User: What is the target, and where does the binder sit?

Expert: It is an Idiomarina acyltransferase, possibly just one domain. A nanobody is modelled against its C-terminal region, on a patch of strands and loops. All structures and outcomes here are computed predictions, so real binding may differ.

User: Here are the sequences, each numbered sequentially rather than by an antibody scheme.

Target: MGLKNTILRAVYMLTSSFPGSNSNSLFSKFRIFLLRRMGAEIGIHCSVLKNVEISNPRNLVVGDCSGLGARNTINCQGKVAIGERVLMGPEVMIFTATHVWNDEIKTFYKQGIETSRIDIGDDSWIGARAIILPGVKIGRGAVVAAGAVVTSDVPSYTVVGGVPARIIKHKGSSTK

Starting nanobody: EVQLVESGGGLVQAGGSLRLSCVASGISISDSATAWYRQPPGNERDWVATIEDEKTFYADSVKGRFTVSRDNAKNTLYLQMNSLEPEDTATYYCWDGDHDIWGQGTLVTVSS

This is the structural model for those sequences.
């Protein structure tokens, strides 16, 4: 299916910037249709806002009621699993690959990549311009603050932020 | 009926050890994110440790001294507390995050 997939990618690229910057847009539904045809597993009631870039959609799983924000970049050289009811702000970047360092010749150049899957738990909120690095697992009900760089796993029901991201708040710490 | 019941608290000398248990009934904790919190006298409730799936997470203040674990067959959450310090004095609570249910708490007092 090389030609079919090439055509689907071309149509996706040409139409990804069309109006419809909310979850109810017909263009959001069309983008999802194309991504599914390219091998992505996308649940019901999802949204894909404009200018979302997805490399290798076959490695992408998105649970029901989740949204990909405008201008998200999802590099799926490894697997990316996004759970149900996940909210993603604009310009989130998800990377599953790193360049390999060759310590003998002291270079990254032409040394290949390594991949590690990323999992984003149900009911989480990923803030605008957050960057999620390879191998990270974000727990259920977690919040990644805007602009954070997530380098390690985030436990469920916590708020992380900063560069590198650290736990700022635990949802169970309320004294109510 | 759904409840979490902590036990194992008590008075212990500084440098000592104590093991807390939290037995769940009416829910299964095996697939849940479950955690220990503590409330020192006159202070806010603080996070201590979380276990979910096969992963554990610890507050910096207890890392290396406390170990959270879970026996899914007994539906029980544990907290092994070693090298206890007076600052560890608190009421310890078990929490199931997926169901948002708290235990009644068990008091741990660490004397110098």
């Amino acid at each position: 299916m090389g030609l079919k997939n090439t055509i689907l990618r071309a149509v996706y690229m040409l139409t990804s910037s069309f109006p419809g910057s909310n979850s109810n847009s017909l263009f959001s539904k069309f983008r999802i249709f194309l991504l599914r045809r390219m091998g992505a597993e996308i649940g019901i009631h999802c949204s894909v806002l404009k200018n979302v870039e997805i490399s290798n959609p076959r490695n992408l799983v998105v649970g029901d009621c989740s949204g990909l924000g405008a201008r998200n970049t999802i590099n799926c050289q490894g697997k990316v699993a996004i759970g149900e009811r996940v909210l993603m702000g604009p310009e989130v970047m998800i990377f599953t690959a790193t360049h390999v360092w060759n310590d003998e010749i002291k270079t990254f150049y032409k040394q290949g990549i390594e991949t590690s899957r990323i999992d984003i738990g149900d009911d989480s909120w990923i803030g605008a311009r957050a960057i999620i690095l390879p191998g990270v697992k974000i727990g259920r009900g977690a919040v990644v603050a805007a602009g954070a760089v997530v380098t390690s796993d985030v436990p469920s029901y916590t708020v992380v932020g900063g560069v590198p991201a650290r736990i700022i708040k635990h949802k169970g710490s309320s004294t109510k | 009926e759904v409840q979490l019941v902590e036990s194992g608290g008590g008075l212990v000398q500084a440098g000592g050890s104590l093991r807390l248990s939290c037995v769940a009934s009416g829910i299964s904790i095996s697939d849940s994110a479950t955690a220990w919190y503590r409330q020192p006298p006159g202070n806010e409730r603080d996070w201590v440790a979380t276990i979910e799936d096969e992963k554990t997470f610890y507050a910096d203040s207890v890392k290396g001294r406390f170990t959270v674990s879970r026996d899914n067959a007994k539906n029980t959450l544990y907290l092994q507390m070693n090298s206890l310090e007076p600052e560890d004095t608190a009421t310890y609570y078990c929490w199931d995050g997926d169901h948002d249910i708290w235990g009644q708490g068990t008091l741990v007092t660490v004397s110098s």

After D31->G + A33->D in the binder's CDR1, does binding go down?

Expert: Yes, predicted binding drops sharply, with no reliable pose. Originally, D31 grazes target R140 and A33 rests against target Y157. Burying a charge against that ring may be costly, but the two substitutions cannot be judged separately.

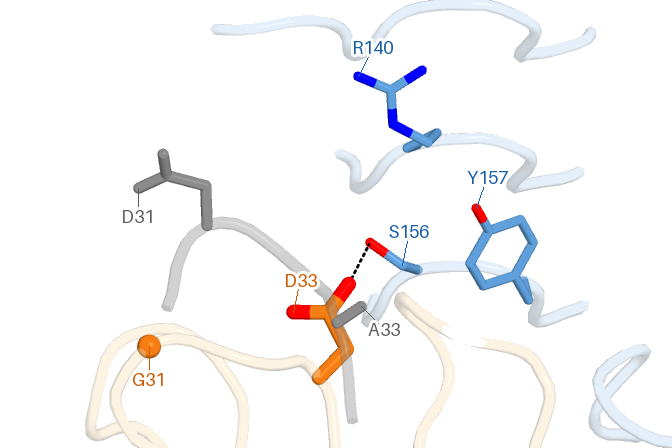
Binder D31->G + A33->D near target R140, S156 and Y157, with old side chains gray, new ones orange and target residues blue. These views use one predicted model apiece and draw its polar contacts as dashes; a bond that most other predictions lack is treated as absent in the text.

User: Could K55->M + G97->I boost binding?

Expert: No, it likely reduces binding, and the model cannot place this variant confidently. In CDR2, K55 lies against target K137 and forms a salt bridge with target D153, which neutral methionine cannot make. In CDR3, G97 only brushes target Y157. Either substitution could be responsible.

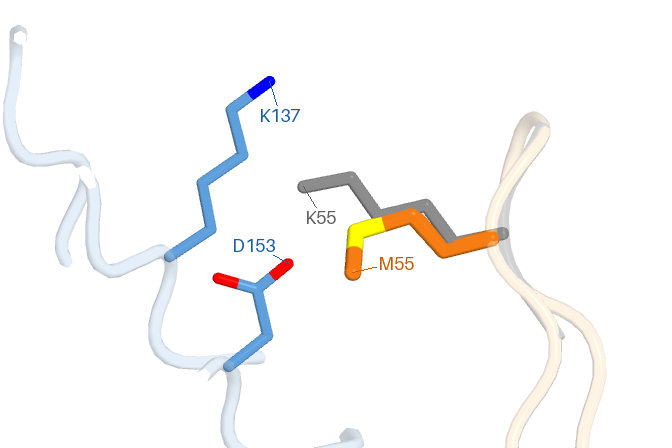
Binder K55->M near target K137 and D153, with the variant laid onto the earlier pose.

User: Can the F57->K variant out-bind the best design so far?

Expert: No, it is predicted to fall far short. The CDR2 ring of F57 packs against target D153 and P155, while the lysine variant finds no dependable pose. Although lysine could pair with aspartate, this spot seems to need a broad, flat surface.

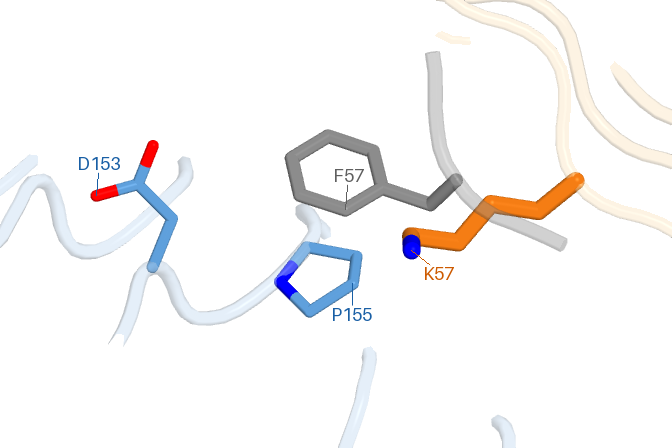
Binder F57->K near target D153 and P155.

User: After K55->T + G97->E, does binding weaken?

Expert: Yes, the predicted loss is large, and the pose is uncertain. Threonine gives up the salt bridge to target D153, while glutamate brings a charge where glycine skims target Y157. Both could contribute.

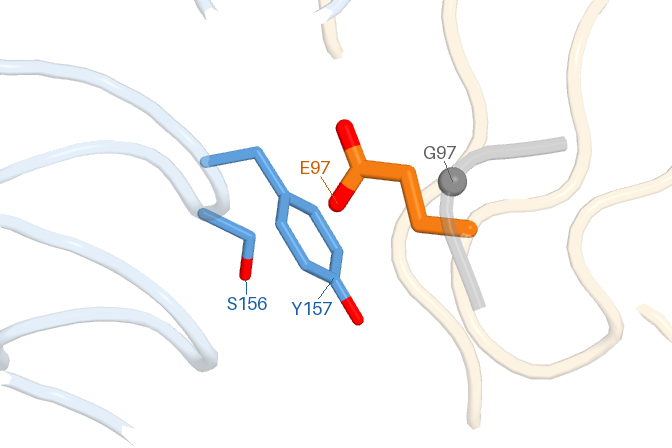
Binder G97->E near target S156 and Y157.

User: Could E52->K strengthen binding?

Expert: No, it likely weakens binding greatly, leaving no convincing pose. E52 in CDR2 hydrogen-bonds to both the side chain and backbone of target S156. Lysine cannot accept hydrogen bonds as a carboxylate does, and nearby target R140 may repel it.

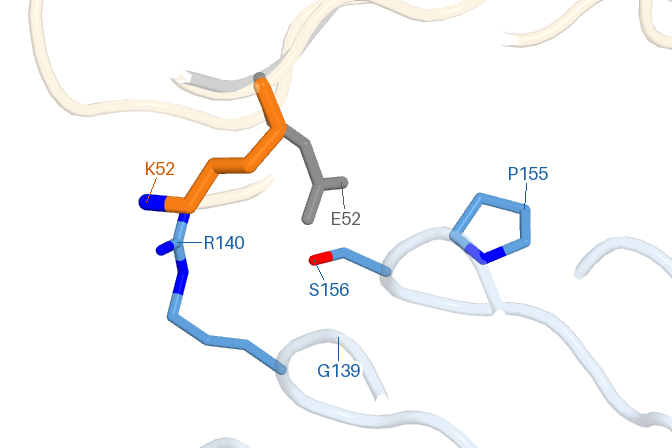
Binder E52->K near target G139, R140, P155 and S156, with the variant laid onto the earlier pose.

User: Can G97->Q alone beat the best design so far?

Expert: No, it falls short in the prediction, without a settled pose. Glycine's faint contact with target Y157 explains little. A long polar side chain may simply fit poorly in this setting.

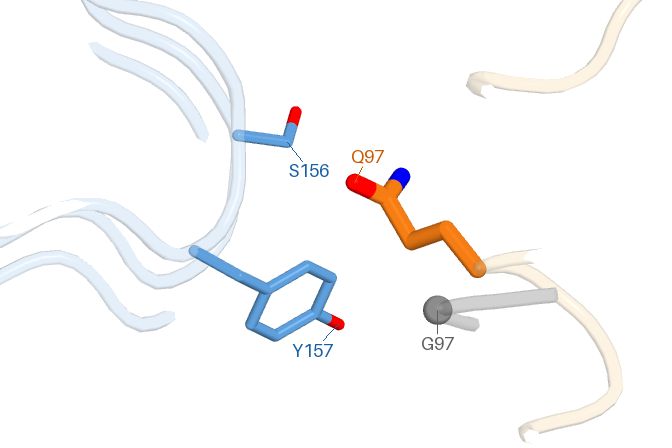
Binder G97->Q near target S156 and Y157.

User: Does binding go down after K55->Y?

Expert: Yes, it is expected to go down, and the placement is unreliable. Tyrosine might pack against target K137, but it cannot form a salt bridge with target D153. This isolated substitution suggests that lysine's charge or flexible reach matters here.

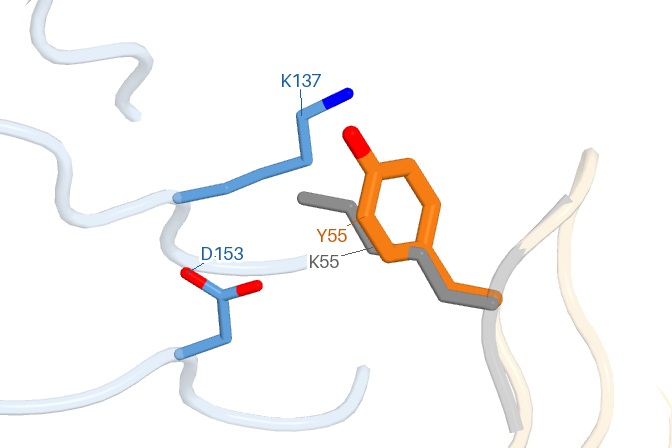
Binder K55->Y near target K137 and D153.

User: Could D31->W improve binding?

Expert: No, binding likely stays level. Tryptophan, like aspartate, makes only glancing contact with target R140. This position appears too peripheral for a large ring to help.

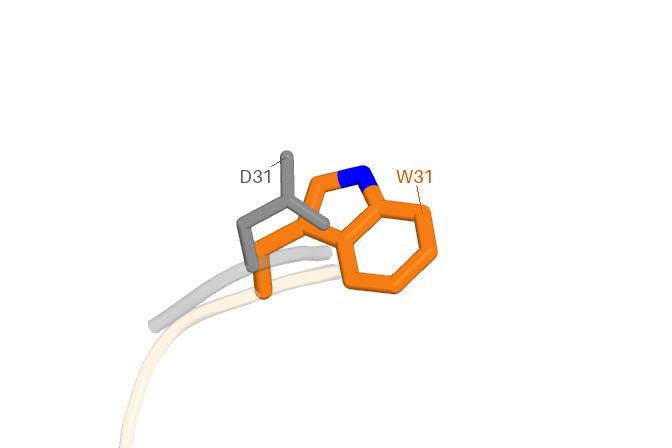
Binder D31->W, with no target residue close enough to be drawn.

User: Can the S32->G variant out-bind the best design so far?

Expert: No, the prediction is roughly a tie. This CDR1 position loses its light touch on target R140. Elsewhere, framework Y37 gains a hydrogen bond to target H170 and K55 packs against target D153, without a net benefit. The starting design remains the best so far.

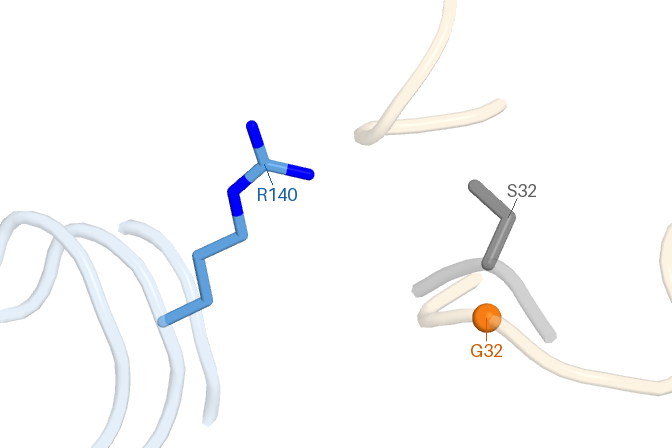
Binder S32->G near target R140.

User: After G97->K + D98->Y, does binding fall?

Expert: Yes, modelled binding falls steeply, and no trustworthy pose emerges. D98 in CDR3 forms a salt bridge with target R140 and a hydrogen bond with target Y157. This variant removes that carboxylate and puts a positive charge next door, so the cause is unresolved.

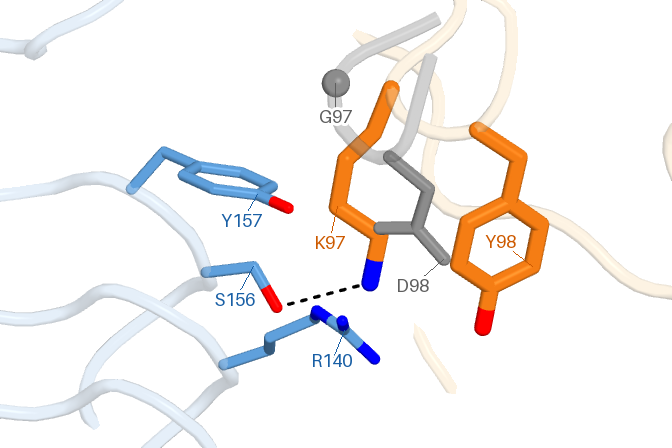
Binder G97->K + D98->Y near target R140, S156 and Y157.

User: Could E52->L boost binding?

Expert: No, it likely cuts binding severely, with the pose left in doubt. Leucine's side chain cannot hydrogen-bond to target S156. Since neutral and positive replacements both fare badly, losing glutamate's interactions is a better explanation than repulsion alone.

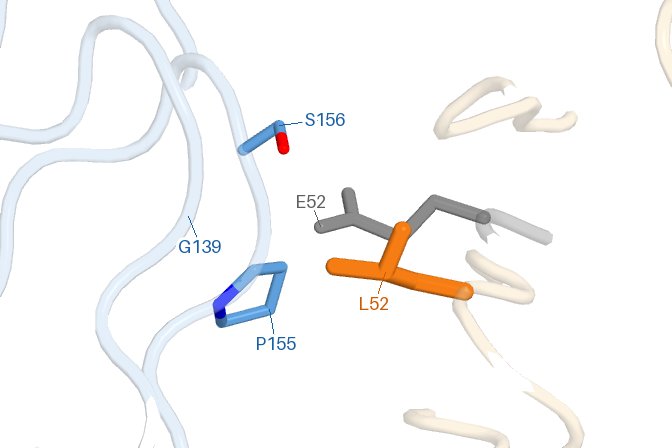
Binder E52->L near target G139, P155 and S156.

User: Can S28->N + S32->D outdo the best design so far?

Expert: Yes, it is predicted to, and it becomes the best design so far. Position 28 in CDR1 has no lasting target contact either way, and D32 only grazes target R140, as serine does. Attraction to that arginine is plausible, but the contacts do not explain the gain or separate the substitutions.

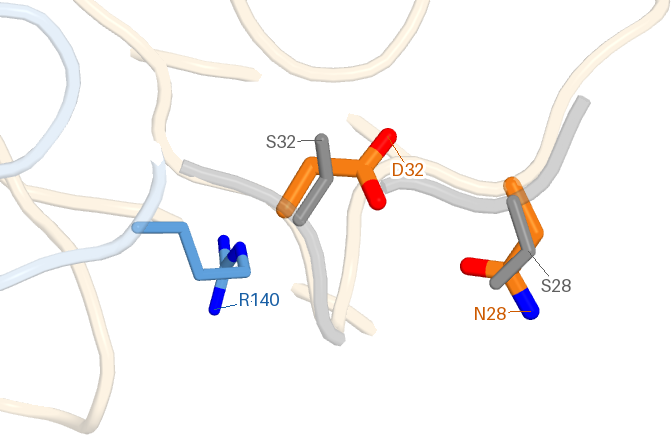
Binder S28->N + S32->D near target R140.

User: After adding D31->P + E52->L to that design, does binding go down?

Expert: Yes, predicted binding is far weaker, with no credible pose. Leucine forfeits E52's hydrogen bonds and packing with target S156, and it is already damaging alone. Proline may constrain CDR1 where D31 brushes target R140, but its own effect is unknown.

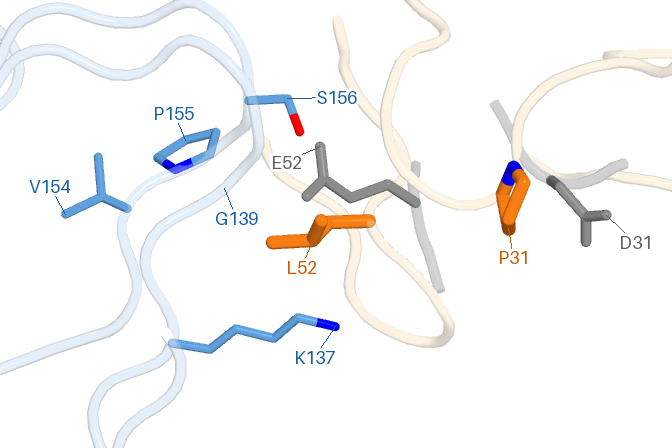
Binder D31->P + E52->L near target K137, G139, V154, P155 and S156.

User: Could F57->W increase binding?

Expert: Yes, it likely does, and it is carried forward. Tryptophan keeps the contacts with target D153 and P155, and its larger ring probably covers them better. Nearby, binder E52 gains a salt bridge with target R140, and K55 gains packing against target D153.

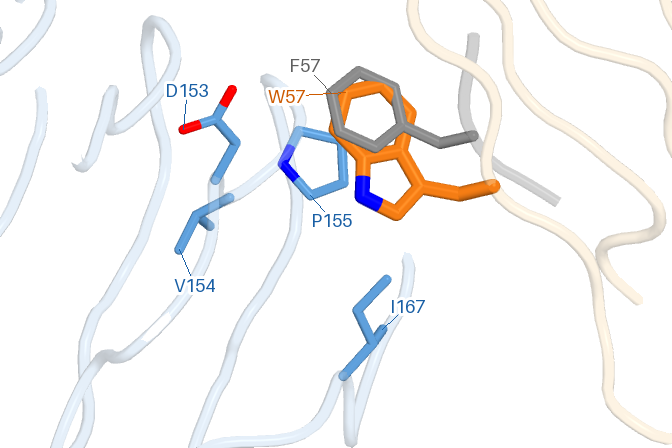
Binder F57->W near target D153, V154, P155 and I167.

User: Can the G97->L + D98->A variant out-bind the best design so far?

Expert: Yes, in the prediction it can, and both substitutions are kept. Where glycine scarcely reaches target Y157, L97 nestles against Y157, H170 and G172. Its backbone hydrogen-bonds to the backbone and side chain of target S173. A98 gives up aspartate's contacts with target R140 and Y157, but its backbone also bonds to S173.

The pose shifts too. Binder T50 gains packing on target P155 and a hydrogen bond to H170, and framework W47 engages target I167. Binder A33 leaves target Y157, and Y37 leaves target G172. Removing D98 may allow the shift that accommodates leucine, but neither substitution is tested alone.

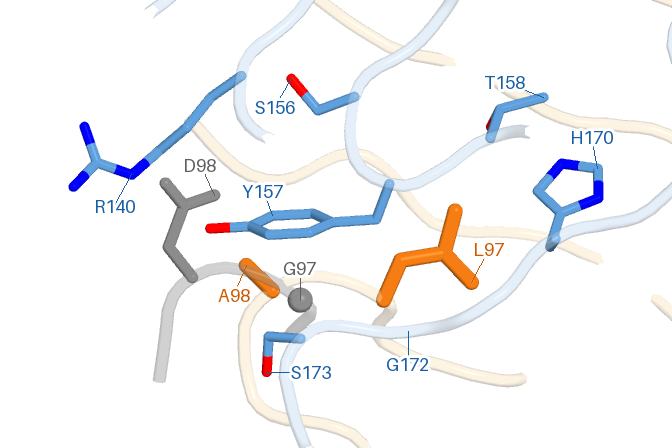
Binder G97->L + D98->A near target R140, S156, Y157, T158, H170, G172 and S173.

User: Which design is best overall?

Expert: It is the one carrying S28->N + S32->D + F57->W + G97->L + D98->A. It is predicted to be far better than the start, with moderate confidence in its interface.

Final nanobody: EVQLVESGGGLVQAGGSLRLSCVASGINISDDATAWYRQPPGNERDWVATIEDEKTWYADSVKGRFTVSRDNAKNTLYLQMNSLEPEDTATYYCWDLAHDIWGQGTLVTVSS

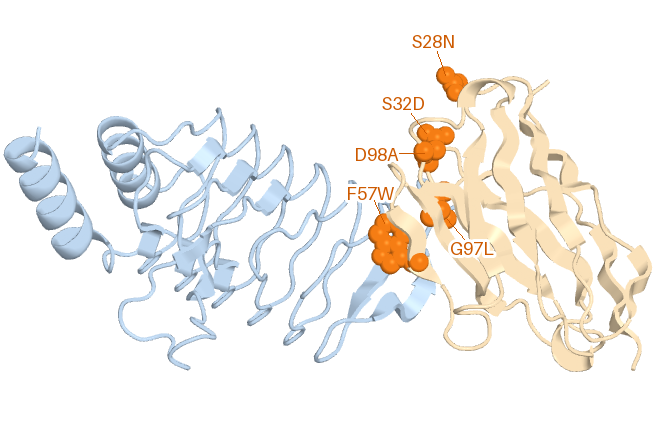
The final complex, with the target pale blue, the binder pale orange and side chains that differ from the start as orange spheres.

User: What does this target want from a binder?

Expert: The predictions favor a CDR2 that combines polar anchors with an aromatic ring. Glutamate at 52 hydrogen-bonds to target S156. Tryptophan at 57 covers target D153, P155 and I167 and bonds to the D153 backbone. Lysine is preferred at 55, although in the final model it packs against target D153 without a salt bridge, while binder D53 pairs with target K137.

Around target H170, the final model relies on packing from binder W47, T50, W95 and L97. Leucine at 97 is favored together with alanine at 98, their backbones bonding to target S173, while binder D100 bonds to target S174. In CDR1, N28 and D32 help as a pair, for unclear reasons.

The predictions argue against lysine or leucine at 52, lysine at 57, tyrosine at 55, and glutamine at 97 beside D98. Aspartate at 33, methionine or threonine at 55, tyrosine at 98, and isoleucine or charged residues at 97 also call for caution, though they fare poorly only in pairs that leave the cause open.